Fitting an antibody to a bacterial SirA-like protein

A site that mixes hydrophobic and charged side chains sets a binder two tasks: to cover the oily surface, and to leave each charge with either water or a partner. The target here, a bacterial SirA-like protein domain-containing protein, presents such a site across its helices and an adjoining loop.

Target sequence: MTQLTADVTLDCTGLACPLPILKLSKAIAGMQPGQIIELIGTDSGSKDDVPAFCQRTNNTLLASREEGGRFIFYVKKGL

Starting antibody Fv: VH: QVQLVQSGAEVKKPGASVKVSCKASGYTLNQLLTHWVRQAPGQGLEWMGYIYQYIYLDKYNEKFKGKATMTSDTSASTAYMELSSLRSDDTAVYYCARNLEDDLSLKYWGQGTTVTVSS VL: DIVMTQSPSTLSASVGDRVTITCKASQSISKRLAWYQQKPGKAPKLLISDASTLQSGVPSRFSGSGSGTEFTLTISSLQPDDFATYFCQQDYSNVLTFGQGTKLEIK

The predicted pose of the binder on its target:
């Protein structure tokens, strides 16, 4: 079975919202369309902010999971 | 060099509104939040909220919801804060500020805009 | 909201003195604390972020320490330029709050 493989990993552990979103926006700007970024954080506000970011910026939230106090998101850069 | 330049002092009557501008320059404009901070005469600093215009993200201090409206014009590199239904206790200096990349410590500050509300 | 309480409210000191200002948080904020200096008629100036990280251009006589609920700003040898009001600020929550300020006056 395939699992998602990120092209970029962005570690935002310890950062409160909205800092993970600011860093995500900056990182995605440097990516190519279709590439996938893995965002790792510890702020529960990201559970609302990441989907909102994707909706507003036309990027795709492929998956999310919660693991040991961490929130992990996989976002695909749109066109 | 990041610089924040605010609009000039305003004298208003109760019930009026005022819109303060904050023009930013520098290479980090689109990657940082614009915060607004109030300081009443002889008083401390009070955080009002922030806006990140590029993805329409905002957060207001609950105390200022309904009183303050934060907006931006990305093409002009300018943030705005409008105060409505002014009262004498809205008299204060209003600052815009921008945070550091890795935390919400406010590194860059405008010079402040004095709003005086008197009858 | 996380309440930040500074002490003392006013501090009188002489050039050359070592001064310490304390900031207490109403709950643990880890190391998520900043210190600002403000002179009359001027915007605040960020001195220290993340409890102890000295900002570029800030003299080394300034230092910060603490974690959890209690934090200190120390000026090791007070200079004339240091007479000002000092504020702490937390960014642990997404609602930023400042301490009420400490005015440092010349004795």
């Amino acid at each position: 079975m395939t699992q998602l493989t990120a092209d970029v990993t962005l570690d935002c552990t310890g950062l409160a919202c909205p800092l993970p979103i600011l860093k995500l926006s900056k990182a995605i700007a440097g990516m190519q369309p279709g590439q996938i970024i893995e965002l790792i954080g510890t702020d529960s506000g990201s559970k609302d902010d990441v989907p909102a970011f994707c909706q507003r910026t036309n990027n795709t939230l492929l998956a999310s999971r919660e693991e040991g106090g961490r929130f992990i998101f996989y976002v695909k850069k749109g066109l | 060099q990041v610089q924040l330049v605010q609009s000039g002092a305003e004298v208003k009557k109760p019930g009026a509104s005022v819109k303060v501008s904050c023009k930013a320059s520098g290479y980090t404009l689109n990657q940082l939040l614009t915060h607004w901070v109030r300081q009443a005469p002889g008083q401390g600093l009070e955080w009002m909220g922030y806006i990140y215009q590029y993805i329409y993200l905002d957060k207001y201090n609950e105390k200022f919801k309904g009183k303050a409206t934060m907006t931006s014009d990305t093409s002009a590199s300018t943030a705005y804060m409008e105060l409505s239904s002014l009262r004498s206790d809205d008299t204060a200096v209003y600052y815009c500020a921008r945070n550091l990349e890795d935390d919400l410590s406010l590194k860059y500050w405008g010079q402040g805009t004095t709003v005086t509300v008197s009858s | 909201d996380i309440v930040m309480t500074q002490s003392p409210s006013t501090l009188s000191a002489s050039v050359g003195d070592r001064v310490t200002i304390t900031c207490k948080a109403s709950q643990s904020i880890s190391k998520r604390l900043a210190w600002y200096q403000q002179k009359p008629g001027k915007a605040p100036k960020l001195l220290i972020s993340d409890a102890s990280t000295l900002q570029s251009g800030v003299p080394s006589r300034f230092s910060g320490s603490g974690s959890g609920t209690e934090f200190t700003l120390t000026i090791s040898s007070l200079q004339p330029d240091d007479f000002a009001t000092y504020f702490c600020q937390q960014d642990y929550s997404n609602v930023l709050t400042f301490g009420q300020g400490t005015k440092l006056e010349i004795k």

HC and LC mark the antibody's heavy and light chains, each numbered sequentially. All structures and outcomes come from computational prediction, and no binding has been measured. Each round modifies the current lead, which at first is the starting design.

What happens when HC Y52F and HC Y56T are made together in CDR-H2? HC Y52 rests on target L22 and hydrogen bonds to target S25, while HC Y56 only grazes target R56. Predicted binding is about the same, and the starting design stays. HC F52 keeps the leucine contact without the hydrogen bond, HC T56 finds no stable partner, and LC N94 leaves target C17. The lost contacts appear to contribute little.

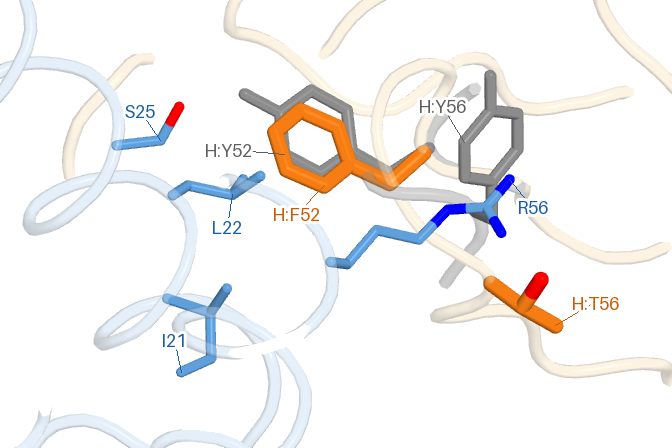
HC Y52F and HC Y56T near target I21, L22, S25 and R56, with old side chains gray, new ones orange and target residues blue. These views use one predicted model apiece and draw its polar contacts as dashes; only those that persist from model to model count as bonds in the text.

How does HC Y56D fare alongside HC E101G? The tyrosine skims target R56, and the CDR-H3 glutamate forms a salt bridge with target K26. The pair is predicted to weaken binding and is dropped. No reliable pose emerges. Glycine may cost contact and loosen the loop, but its effect cannot be separated from that of the aspartate.

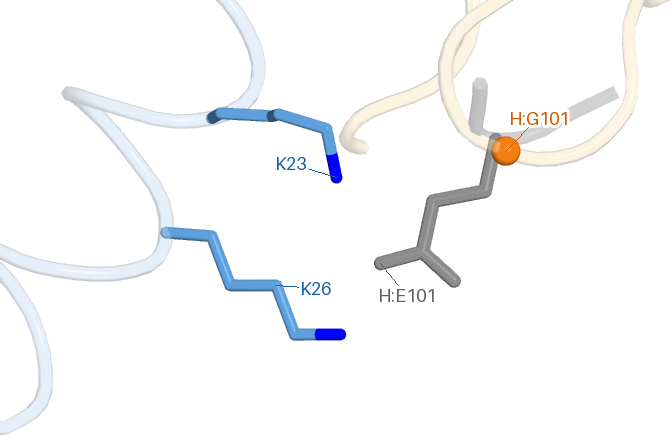
HC E101G, laid onto the earlier design's pose, beside target K23 and K26.

What follows from combining HC L33F with HC I55S? HC L33, in CDR-H1, lies against target P18 and L22. HC I55, in CDR-H2, touches target F53 and T57 and makes a backbone hydrogen bond with target R56. Weaker binding is predicted, so neither is kept. The variant cannot be placed with confidence. Phenylalanine could crowd its neighbours, or serine could be too small and polar for the aromatic patch.

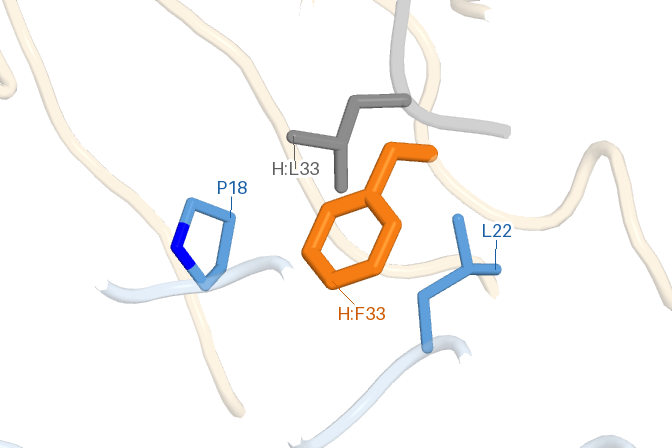
HC L33F with target P18 and L22.

What does HC Y52F do alone? It removes just the hydroxyl from the tyrosine that meets target L22 and S25. Predicted binding hardly moves, and the current lead stands. The ring still covers target L22, while the bond to target S25 disappears. That hydrogen bond is probably worth little, perhaps because water serves the serine equally well.

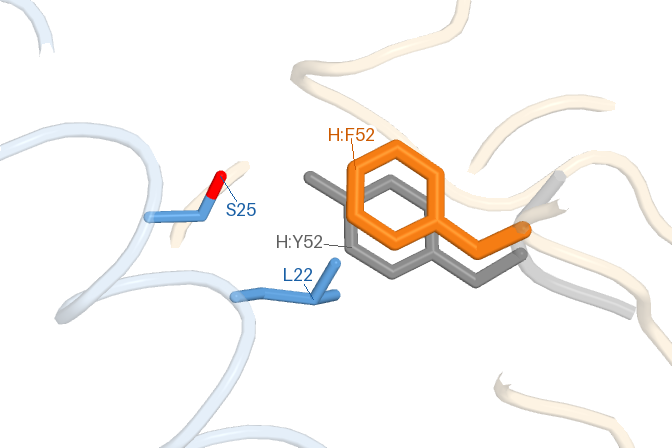
HC Y52F with target L22 and S25.

How does CDR-H3 respond to HC E101W and HC L104F? The glutamate pairs with target K26, and the leucine sits on target P18 and L19. This round leaves predicted binding roughly level and is not carried forward. HC W101 lies along target L22 and K26, and HC F104 keeps the leucine's partners. HC Y52 trades its bond to target S25 for contact with target P18, HC Y54 reaches target F53, and LC N94 switches from packing against target C17 to bonding with its backbone. New packing may offset the lost salt bridge.

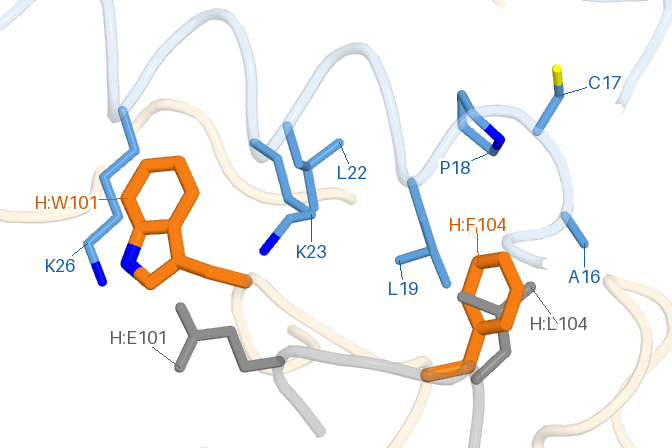
HC E101W and HC L104F among target residues including P18, L19, L22 and K26.

What is the effect of HC Y52M with LC R32L? HC Y52 contacts target L22 and S25, and LC R32, in CDR-L1, hydrogen bonds to the backbone of target G14. These substitutions are predicted to weaken binding and are set aside. With the pose uncertain, the loss of the flat ring and the loss of arginine's polar group are both possible causes.

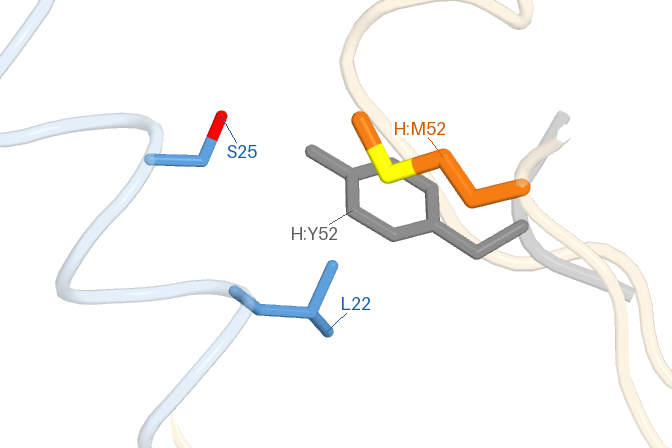
HC Y52M with target L22 and S25.

What comes of LC N94F, where a CDR-L3 asparagine leans on target C17? Predicted binding is essentially unchanged, so asparagine stays. Phenylalanine touches the same cysteine, and HC Y52 loses its bond to target S25. The ring finds no additional partner, which may be why it adds nothing.

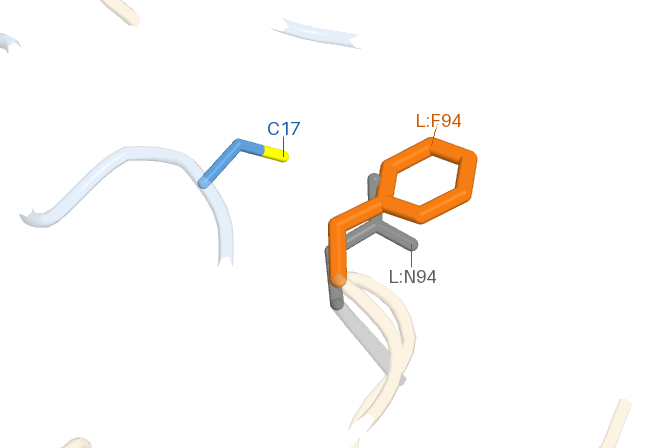
LC N94F beside target C17.

How about HC Y56K, replacing the tyrosine that brushes target R56? No real change in binding is predicted, and the current lead remains. Lysine makes no lasting contact, and LC N94 slips off target C17. In this pose, HC position 56 probably faces enough solvent to accept a positive charge near the target's arginine.

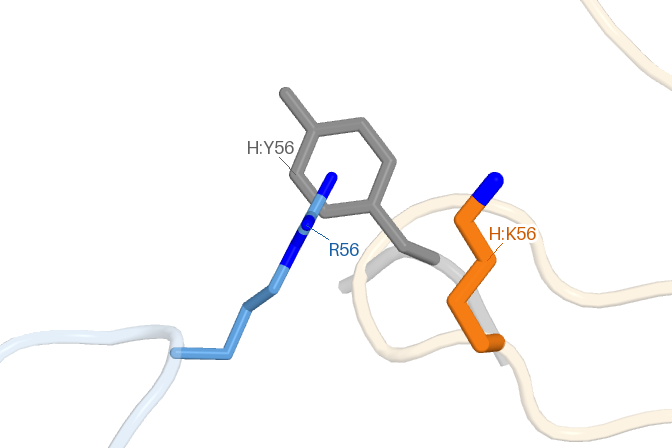
HC Y56K beside target R56.

What happens with HC L57K, where a CDR-H2 leucine rests against target I21? This substitution is predicted to strengthen binding greatly, and the variant becomes the current lead. Lysine lies against target C17 and D49 and forms a salt bridge with the aspartate. The pose shifts: HC Y52 gains target P18 and I21, and HC Y54 gains target F53, while the bond from HC Y52 to target S25 and the contact of LC N94 with target C17 are lost. Lysine likely suits this spot because its hydrocarbon stem can pack while its tip reaches an opposite charge.

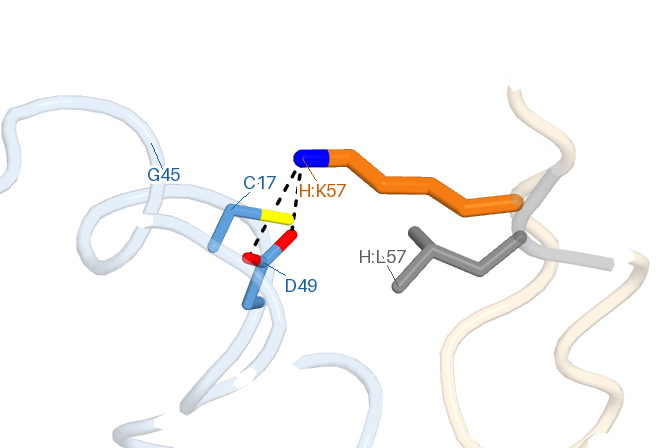
HC L57K, with the old binder laid onto the new pose, near target C17, G45 and D49.

What does HC Q31F do in the shifted pose? This CDR-H1 glutamine now only skirts target L22 and S25. Binding is predicted to weaken, and glutamine is retained. Phenylalanine settles on target S25 and K26, and HC Y54 adds a backbone hydrogen bond with target R56, but HC Y52 loses target P18. Contact gained at the rim may disturb more useful packing at the centre.

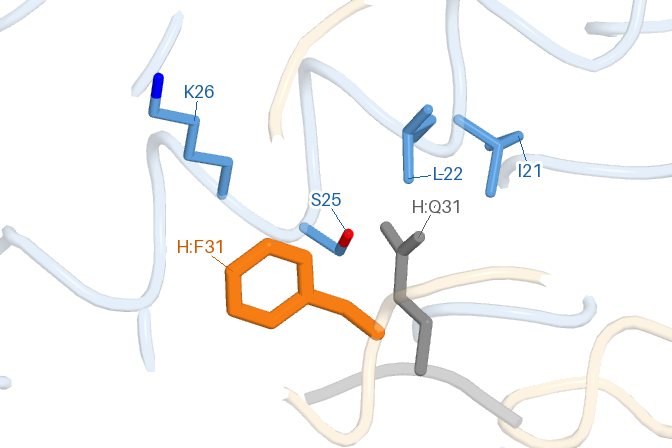
HC Q31F with target I21, L22, S25 and K26.

How do HC K57L and LC R32F act together? HC K57 touches target C17 and pairs with target D49, while LC R32 now lies on target L19. The prediction is for much weaker binding, and both are discarded. No dependable pose is found. Undoing the lysine's large gain is the likely cause, although the LC substitution may contribute.

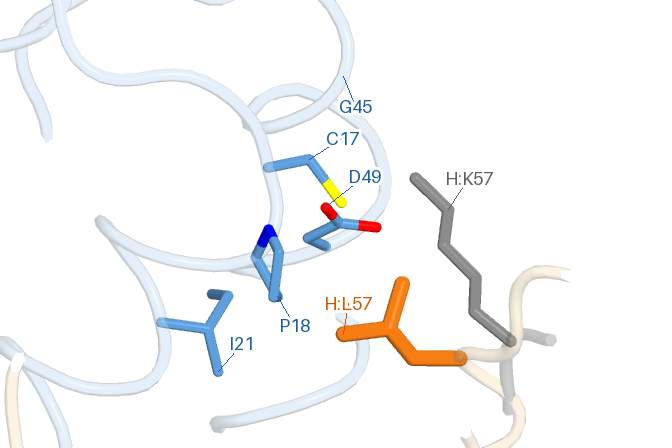
HC K57L with target C17, P18, I21, G45 and D49.

What results from HC I55L plus HC L104V? The isoleucine nestles against target I21, D49 and F53, and the leucine covers target P18 and L22. The combination is predicted to weaken binding, leaving the current lead in place. HC L55 adds target A52, and HC Y54 gains a backbone hydrogen bond with target R56, but HC V104 no longer reaches target L22. Valine may be too short, though the altered branching at HC position 55 could also matter.

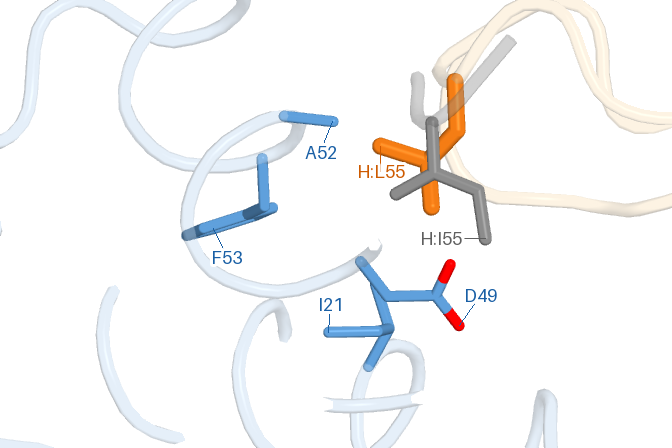
HC I55L with target I21, D49, A52 and F53.

What is the consequence of HC Y52Q, now that the tyrosine sits on target P18 and I21? Predicted binding weakens, so tyrosine stays. Glutamine scarcely reaches either residue, and HC I55 also loses target I21. Since phenylalanine is tolerated in the earlier pose, this hydrophobic surface seems to prefer a broad ring to a flexible amide.

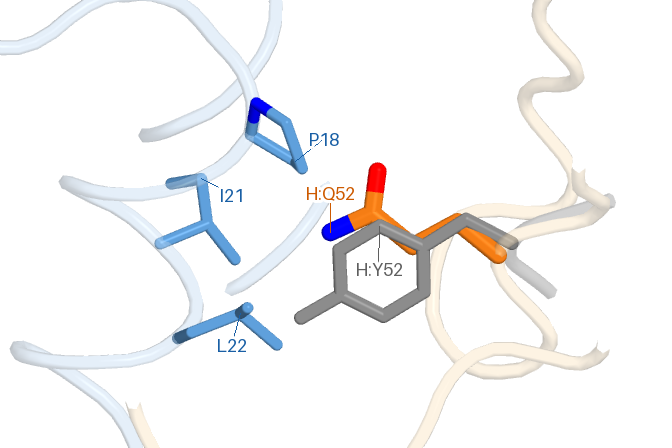
HC Y52Q with target P18, I21 and L22.

How does CDR-H1 take HC N30H and HC L33W? The asparagine has no regular partner, and the leucine touches target P18. This round is predicted to weaken binding and is not kept. HC H30 brushes target A29, HC W33 covers target P18 and L22, and HC Y54 gains a backbone hydrogen bond with target R56. However, HC Y52 loses target P18 and HC I55 loses target I21. The bulky indole may displace its neighbours, though it is not tested alone.

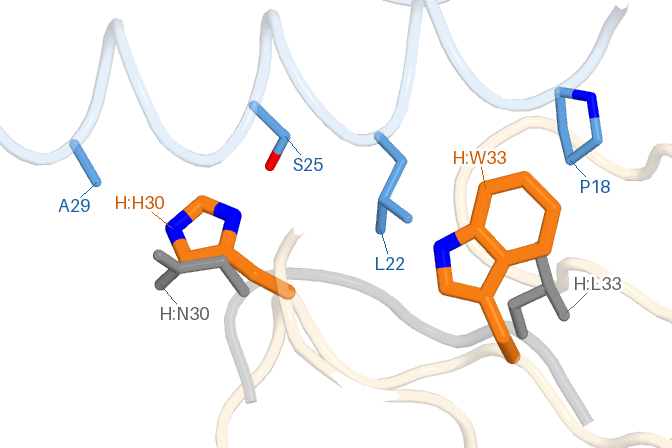
HC N30H and HC L33W with target P18, L22, S25 and A29.

What do HC Y54K and HC Y56R bring to CDR-H2? HC Y54 lies against target F53 and T57, and HC Y56 now both touches and hydrogen bonds to target R56. Together the substitutions are predicted to strengthen binding, and both enter the current lead. HC K54 keeps the tyrosine's partners while adding a hydrogen bond to target S25 and a backbone hydrogen bond with target R56. HC R56 rests against target R56 despite their like charges, as flat guanidinium groups sometimes can. The new hydrogen bonds may explain the gain, but neither substitution can be credited separately.

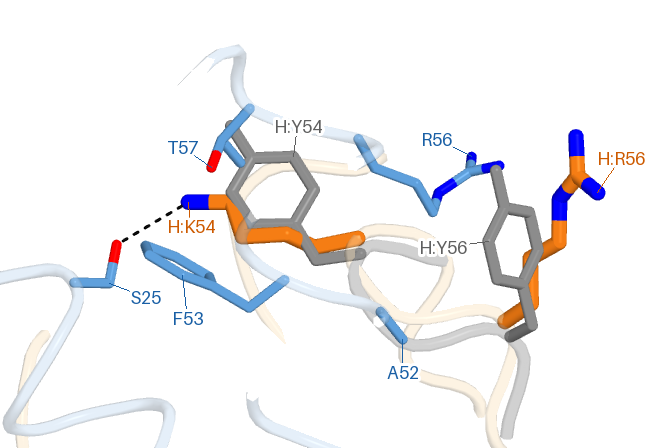
HC Y54K and HC Y56R with target S25, A52, F53, R56 and T57.

How does HC Q31F behave in this new setting, where the glutamine makes no consistent contact? Again it is predicted to weaken binding and is dropped. The ring merely grazes target L22 and S25. HC Y52 exchanges target P18 for L22, and HC K54 loses target S25 and F53. As before, bulk here seems to unsettle CDR-H2.

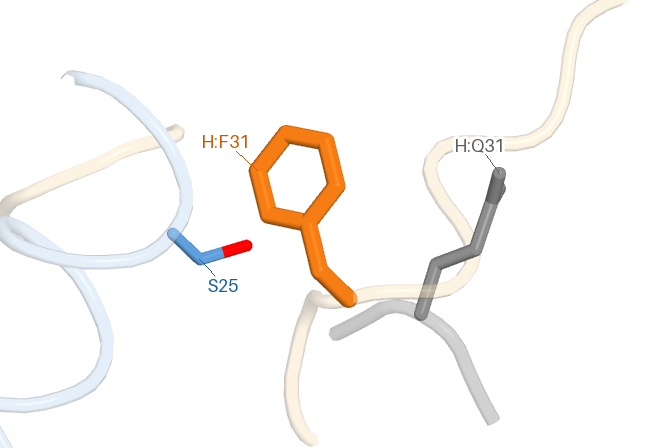
HC Q31F beside target S25.

The best design overall carries HC Y54K, HC Y56R and HC L57K. It is predicted to bind far more strongly than the start, with moderate confidence in the modelled interface.

Final sequence: VH: QVQLVQSGAEVKKPGASVKVSCKASGYTLNQLLTHWVRQAPGQGLEWMGYIYQKIRKDKYNEKFKGKATMTSDTSASTAYMELSSLRSDDTAVYYCARNLEDDLSLKYWGQGTTVTVSS VL: DIVMTQSPSTLSASVGDRVTITCKASQSISKRLAWYQQKPGKAPKLLISDASTLQSGVPSRFSGSGSGTEFTLTISSLQPDDFATYFCQQDYSNVLTFGQGTKLEIK

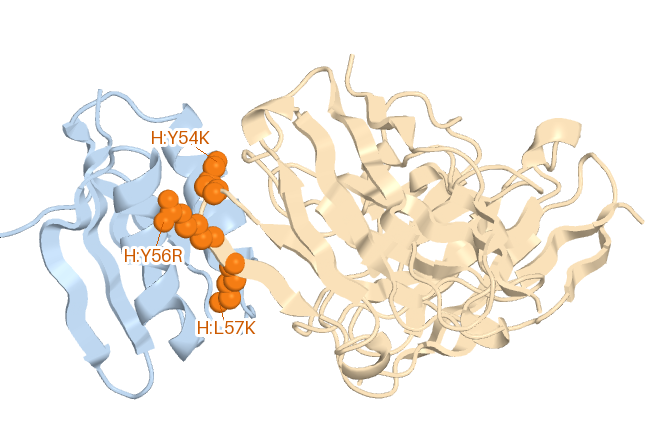
The whole final complex, with the target pale blue, the binder pale orange and side chains that differ from the start as orange spheres.

Against this target, the predictions favor a hydrophobic centre bordered by long charged side chains. The clearest preference is for lysine at HC position 57, paired with target D49. An aromatic ring at HC position 52 covers target P18 and I21, with HC Y50 also on the proline. HC I55 fits against target I21, A52 and F53, HC L33 meets target L22, and HC L104 spans target P18, L19 and L22. At the border, HC K54 and HC R56 are favored as a pair, and HC D102, never varied, forms a salt bridge with target K26.

The predictions disfavor phenylalanine at HC position 31, glutamine at HC position 52 and a return to leucine at HC position 57. Paired substitutions suggest, less firmly, avoiding large rings at HC position 33 and small side chains at HC positions 55, 101 and 104. Added bulk appears to be a poor trade when it pulls CDR-H2 away from target P18 and I21.